# Minibinder design against an F5/8 type C domain-containing protein

The target is an F5/8 type C domain-containing protein from the Terrabacteria group.

Target sequence: MRESQTAVLERGAILHDQLATEPFEVAWADQARWFVQFLTPDDAEVTITVQVSPDGLTWVDHEITPRVVVADGMTTVPVSDLGHWIRLVLRRTGGSNPPLTRIYLTLKE

Starting binder: HRTFQELLSDEEYERLHSLAKRRFEEAGYAADADELAEEALEKTEAFLADLREEMGLSDERYKLYAKAYVVWFAERIIQ

Folding the sequences together gives this model.
């Protein structure tokens, strides 16, 4: 049986300027998919960057071009070639009311 | 429930403390860095007590997770 996992990394965090999810070990997995949900909409621009790390301490951007979205609704980012540790970084610009944000990570072997 | 004192040597503990302290110093909190590092260590210890039980971490992996999460907790406190 191939392994899979779904984790809720942020249940409801206010995205002021920037937020990085906890470091998540993914060495066992082949594929990941992030879901970012803005529970309270805002017309801010949010840049979503996937980062990877060999040790959970030092991070570099994954090859995937950062996704830029409006802070409304739900968006998804698929990732392959995960490395050992993965995280998501959200950076907000503009807007009036920092959005309440939920983040899921799904993983598949 | 086992603690950092039970699972880490004094040297390993001091390395974790130094990792967190450096983050606070780099962020401009040098005067409070020791106290803030202790807070990050406390949060990390509590988090890992639950995680170790759920995942069955070996001692080696426990120490790896301790480093990664103490830095993360330090950065969350800095915000």
């Amino acid at each position: 049986m191939r392994e899979s996992q779904t984790a809720v990394l942020e249940r409801g965090a206010i995205l002021h300027d920037q937020l990085a999810t906890e470091p998540f070990e993914v060495a066992w997995a082949d594929q990941a998919r992030w879901f970012v949900q803005f529970l309270t909409p805002d017309d801010a621009e949010v840049t979503i960057t996937v980062q990877v790390s060999p040790d959970g301490l030092t991070w570099v951007d994954h090859e995937i071009t950062p996704r830029v979205v409006v802070a409304d609704g739900m968006t998804t980012v698929p990732v392959s070639d995960l490395g050992h540790w993965i995280r998501l970084v959200l950076r907000r610009t503009g807007g009036s009311n920092p959005p309440l944000t939920r983040i899921y990570l799904t993983l598949k072997e | 429930h086992r603690t950092f004192q039970e699972l880490l040597s004094d040297e390993e503990y001091e390395r974790l403390h130094s990792l967190a302290k450096r983050r606070f110093e780099e962020a401009g909190y040098a005067a409070d860095a020791d106290e803030l590092a202790e807070e990050a260590l406390e949060k990390t210890e509590a988090f890992l007590a639950d995680l170790r039980e759920e995942m069955g971490l070996s001692d080696e992996r426990y120490k790896l997770y301790a480093k990664a999460y103490v830095v993360w907790f330090a950065e969350r406190i800095i915000q």

All structures and outcomes here are computed predictions, and none is an experimental measurement.

## Target glutamates E25 and E22

Round 1 looks at R61G, which is predicted to reduce binding. R61, on binder helix 4, forms a salt bridge with target E25. Glycine has no side chain to pair with that acid, and the variant finds no reliable pose. The starting design stays the template, meaning the best design so far.

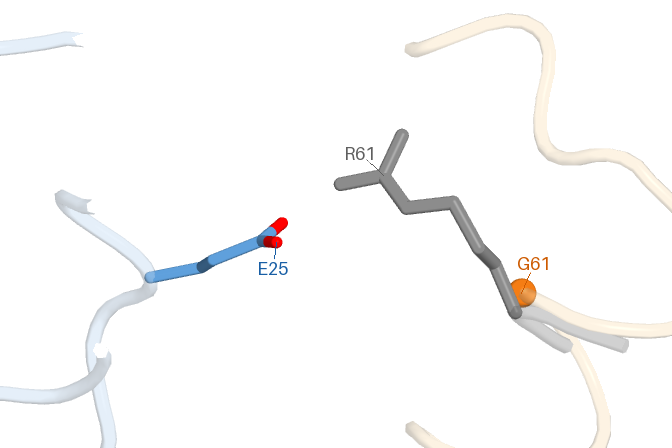
R61G beside target E25, with the variant laid onto the template's pose (old side chain gray, new orange, target residues blue). Dashes in these pictures mark polar contacts in a single prediction; only those that persist from model to model count as bonds in the text.

In round 2, L51R leaves the modelled hold on the target tighter. The leucine on helix 3 makes no lasting contact, whereas the longer, positive arginine forms a salt bridge with target E22. That apparently outweighs the lost packing of binder A68 against target W85. L51R joins the template.

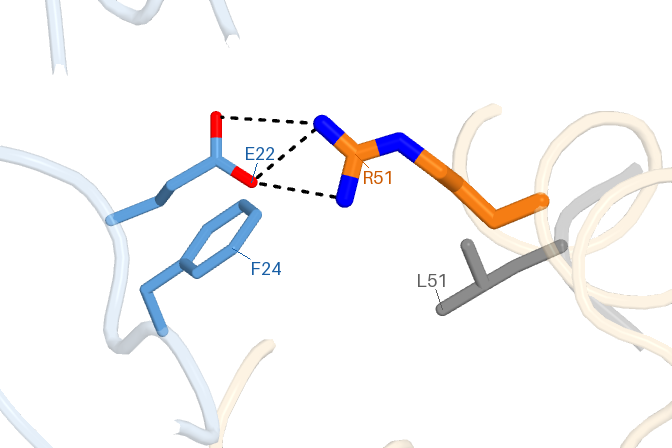
L51R with target E22 and F24.

## Aromatic residues along the target's T21–E25 loop

Round 3's L64N+W72V variant loses much of its predicted affinity and is dropped. Binder W72 lies against target T21, E22 and P23 and hydrogen-bonds to the A20 and T21 backbone, while binder L64 sits by target W85. With asparagine and valine there is no dependable pose. Losing the broad indole ring is a plausible cause, though either change could contribute.

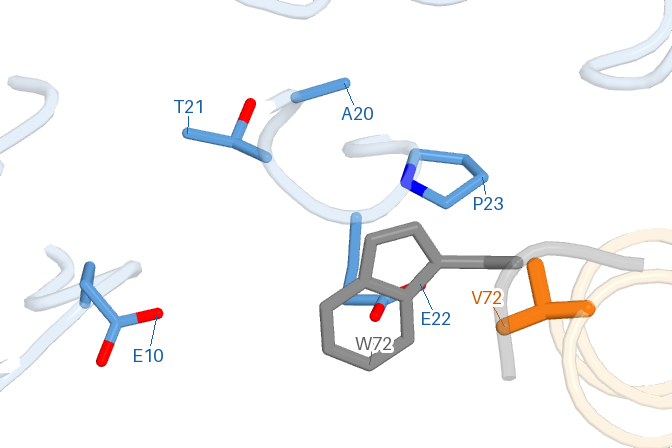
W72V with target E10 and A20 through P23.

Round 4 tries F47W+F73Q, and the predicted call is much stronger binding. On helix 3, F47 only grazes target E22, while tryptophan rests against it and adds a hydrogen bond. Binder position 73 makes no steady contact either way. Binder R51 gains a hydrogen bond to the target V8 backbone, and binder M55 and Y65 settle against target F24, although Y65 loses a hydrogen bond to target E25. Both changes enter the template, their separate effects unknown.

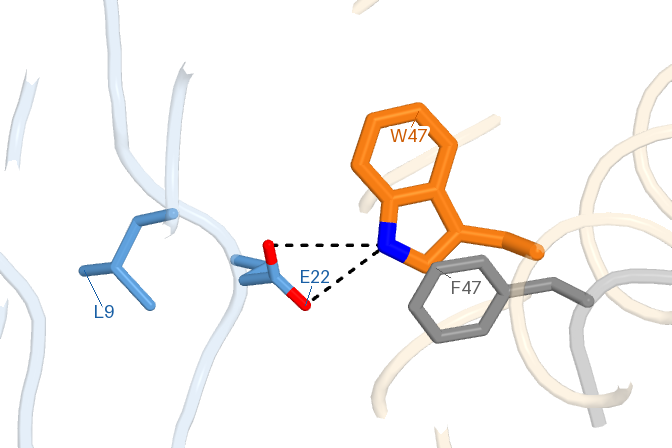
F47W with target L9 and E22.

In round 5, Y65Q+Y69F leaves the computed hold far looser, and the template stands. Binder Y65 covers target F24, E25 and W85 and bonds to the E25 backbone, but glutamine merely brushes P23 and E25. Binder F69 keeps its ring against target E22 and P23 yet, lacking the hydroxyl, loses the hydrogen bonds to E22 and the P23 backbone.

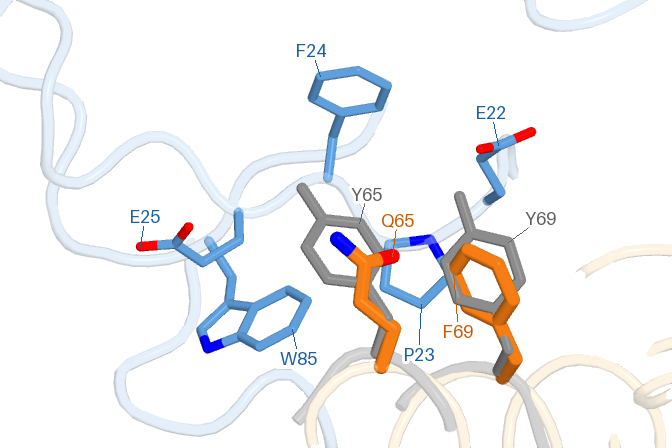
Y65Q+Y69F with target E22 through E25 and W85.

## Target W85 and the charges at E10 and R87

Round 6's L64I+R76K variant loses predicted affinity and is set aside. Isoleucine meets target W85 more fully than leucine does, but lysine fails to keep binder R76's salt bridge to target E10, perhaps because its reach is shorter. Binder Y65 also comes off target F24.

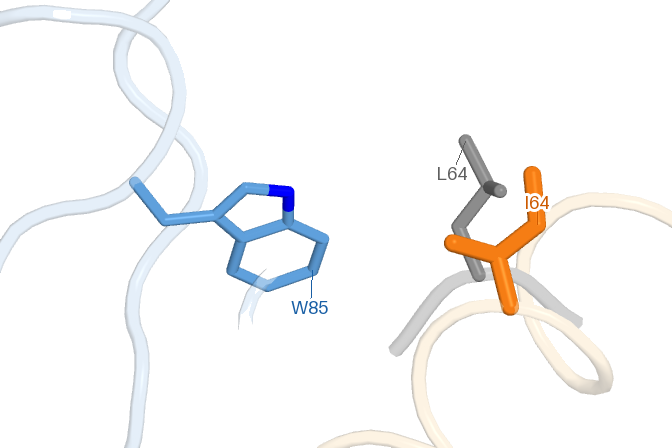
L64I with target W85.

Round 7 tests E75T+R76N, which is predicted to reduce binding sharply. Binder E75 pairs with target R87, and binder R76 with target E10. The short, neutral replacements hold neither partner. Binder Y69 also loses its bond to the target P23 backbone, and closer packing of binder L64 against target W85 does not appear to compensate. Neither change is kept.

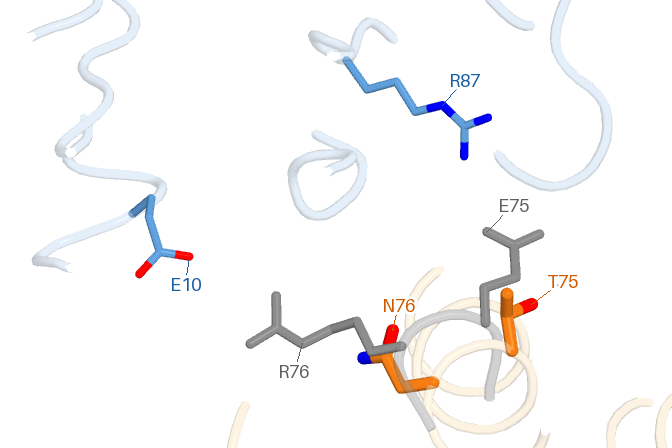
E75T+R76N with target E10 and R87.

## Helices 3 and 4 around target E22

In round 8, R51V+E54K leaves the modelled grip far looser and is discarded. Binder R51 pairs with target E22, bonds to the V8 backbone and leans on F24, despite the like charge of target R11 nearby. Valine only skims E22. Binder E54 lightly touches target R11, and lysine loses even that, possibly through repulsion.

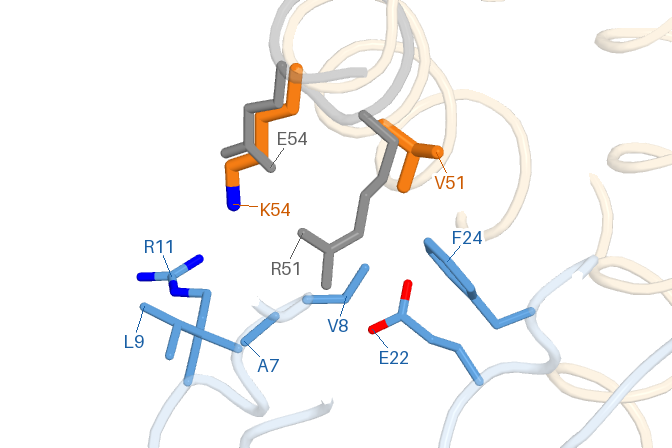
R51V+E54K with target V8, R11, E22 and F24.

Round 9's W47Y+Y69F variant loses computed affinity, so the template stays. Binder Y47 reproduces tryptophan's packing and hydrogen bond at target E22, while binder F69 again gives up the bonds to target E22 and the P23 backbone. This points toward the missing hydroxyl, without isolating it.

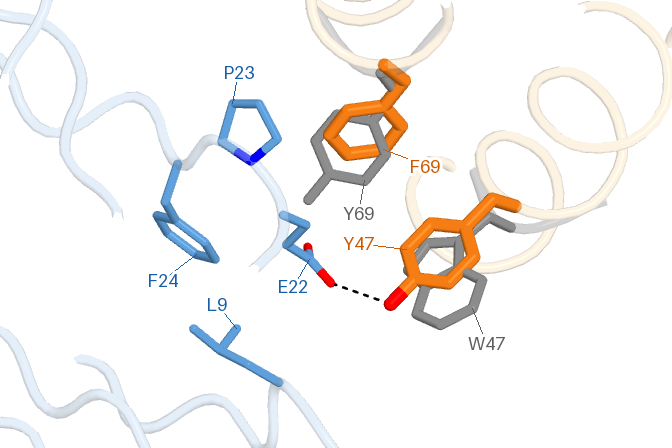
W47Y+Y69F with target L9, E22, P23 and F24.

Round 10 looks at V71W+W72I, and the predicted call is much weaker binding. The binder takes a different pose. Binder V71 rests on target L57, but the bulkier tryptophan finds no stable partner. Binder I72 meets target R11, L39 and L100 in place of the A20–P23 stretch that W72 holds. The template is unchanged.

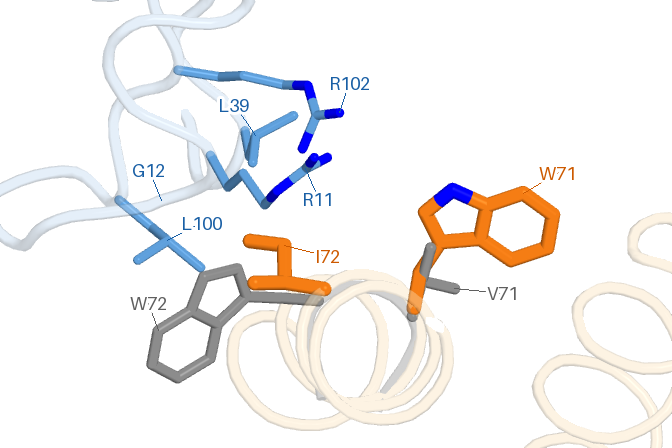
V71W+W72I with target R11, L39 and L100, the old binder laid onto the new pose.

## Target L9, E22 and the patch around G56

In round 11, A46D+W47R leaves the predicted hold tighter. Arginine trades tryptophan's hydrogen bond and packing at target E22 for a salt bridge, and also bonds to the target L9 backbone. Its guanidinium group seems well suited to engaging an acid and a backbone together. Binder M55 gains contact with target Q5, while binder position 46 has no lasting contact before or after. Both changes pass into the template.

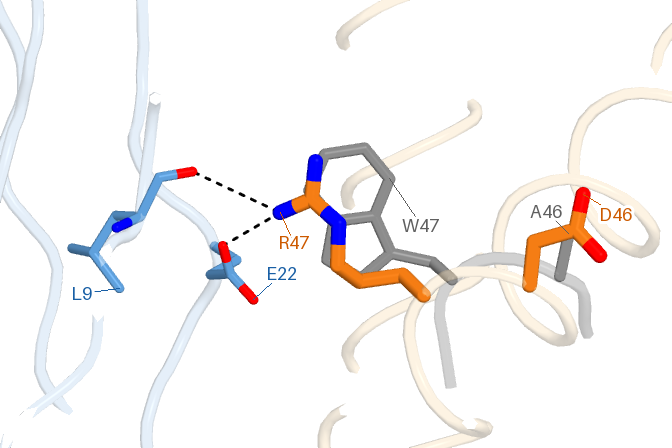
A46D+W47R with target L9 and E22.

Round 12's R47M variant loses a great deal of predicted affinity and is dropped. Methionine still lies against target E22 but supplies neither the salt bridge nor the bond to the L9 backbone. Binder R51 and Y65 also leave target F24, and binder M55 leaves target Q5. This single change suggests that a long side chain is no substitute for arginine's polar tip.

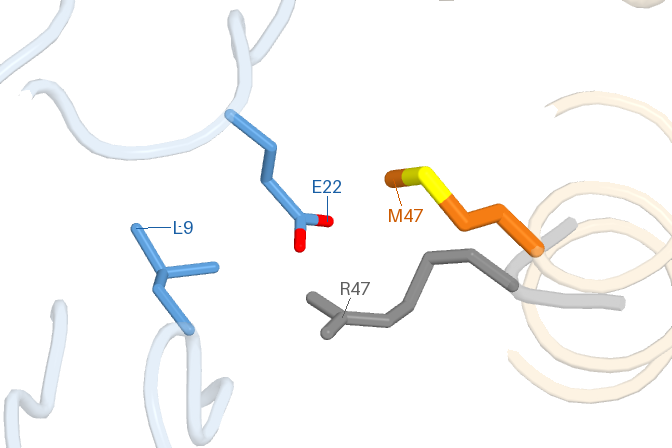
R47M with target L9 and E22.

Round 13 tries R47K+A68L, which is predicted to reduce binding. Lysine preserves the salt bridge to target E22 but not the L9 backbone bond. Binder A68 nestles against target P23, G56 and W85, and the larger leucine exchanges P23 for L57. Binder R51 also lets go of target V8 and F24. Neither change is carried forward.

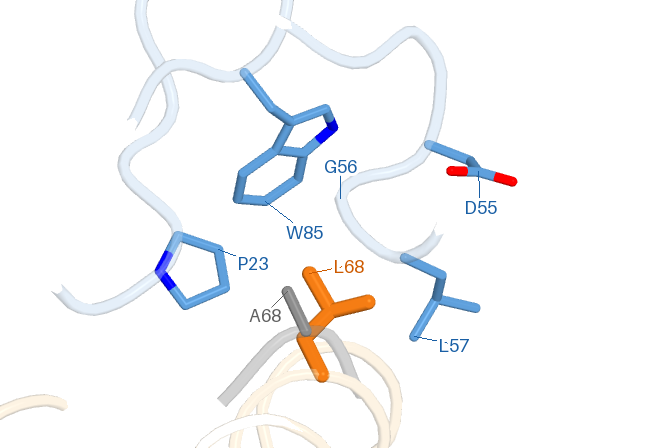
A68L with target P23, G56, L57 and W85.

In round 14, Y69R leaves the computed hold far looser, and the template keeps its tyrosine. Arginine makes a salt bridge to target E22 but gives up the packing and backbone bond at P23. Binder R51 loses its bond to target V8, and binder E75 its pairing with target R87. At this position a hydroxyl-bearing ring apparently matters more than added charge.

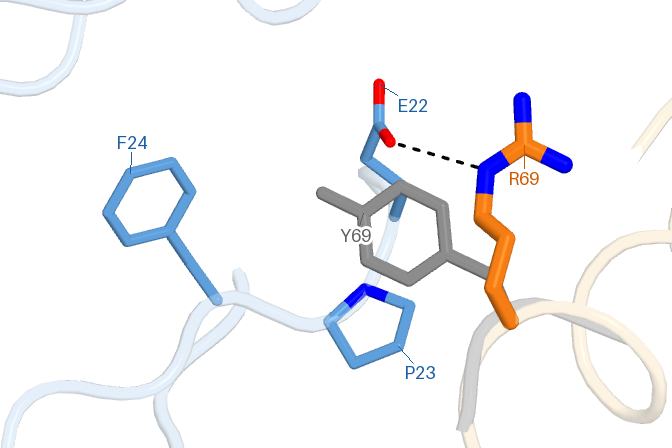
Y69R with target E22, P23 and F24.

Round 15's R47Y+A68G variant loses predicted affinity by a wide margin and is set aside. Tyrosine hydrogen-bonds to target E22 but lacks arginine's salt bridge and L9 backbone bond. Without alanine's methyl group, glycine scarcely reaches target P23, G56 and L57. Packing against target F24 and Q5 also thins.

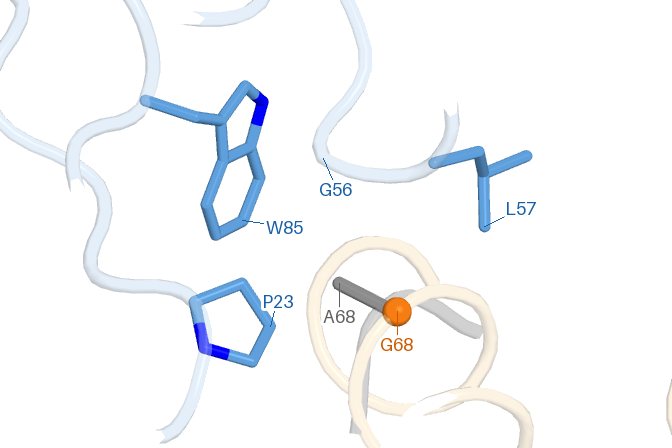
A68G with target P23, G56, L57 and W85.

Round 16 tests E39Y+R47I, and the predicted call is weaker binding. Binder position 39 has no steady partner with either residue. The nonpolar isoleucine only grazes target E22 and loses the L9 bond, while binder A68 slips off target P23. The contacts do not explain why this costs less than R47M. The template stands.

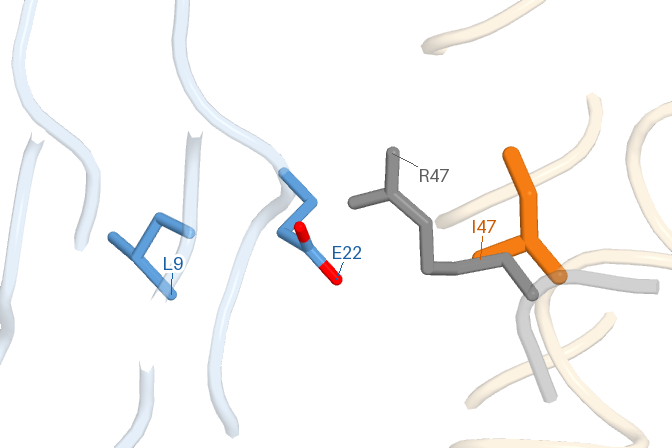
R47I with target L9 and E22.

## The target backbone at A20 and T21

In round 17, W72N leaves the modelled hold far looser and is not kept. The variant has no reliable pose. Asparagine can donate hydrogen bonds, as W72 does to the target A20 and T21 backbone, but is probably too small to replace the ring spanning T21, E22 and P23. That reading also fits the valine and isoleucine variants.

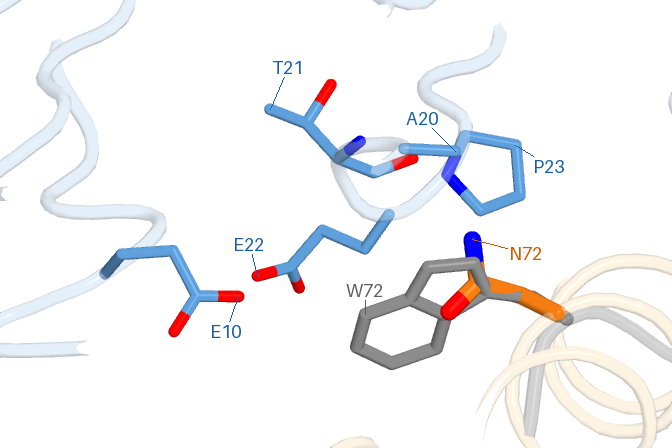
W72N with target E10 and A20 through P23, the variant laid onto the template's pose.

## The whole interface

The best design comes from round 11. It carries A46D+F47R+L51R+F73Q relative to the start and is predicted to bind far better, with a confidently modelled interface.

Final binder: HRTFQELLSDEEYERLHSLAKRRFEEAGYAADADELAEEALEKTEDRLADRREEMGLSDERYKLYAKAYVVWQAERIIQ

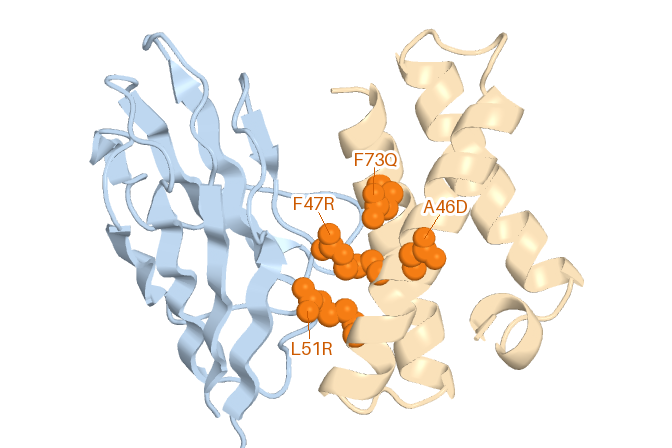
The final complex, with the target pale blue, the binder pale orange and side chains that differ from the start as orange spheres.

The predictions favor a binder that surrounds the target's T21–E25 loop. On helix 3, they favor arginines at 47 and 51, which pair with target E22 and bond to the L9 and V8 backbone, with binder M55 against target Q5 and F24.

On helix 4, they favor aromatics that also form hydrogen bonds: tyrosines at 65 and 69 and tryptophan at 72. Small nonpolar residues suit 68 and 71, facing target G56 and L57. Binder R61, E75 and R76 supply charges opposite to target E25, R87 and E10, respectively.

The predictions disfavor neutralizing those salt bridges, shrinking W72 or putting arginine at 69. Lysine at 47 or 76, phenylalanine at 69, resizing 68 and enlarging 71 also look unfavorable, though each appears only alongside another change.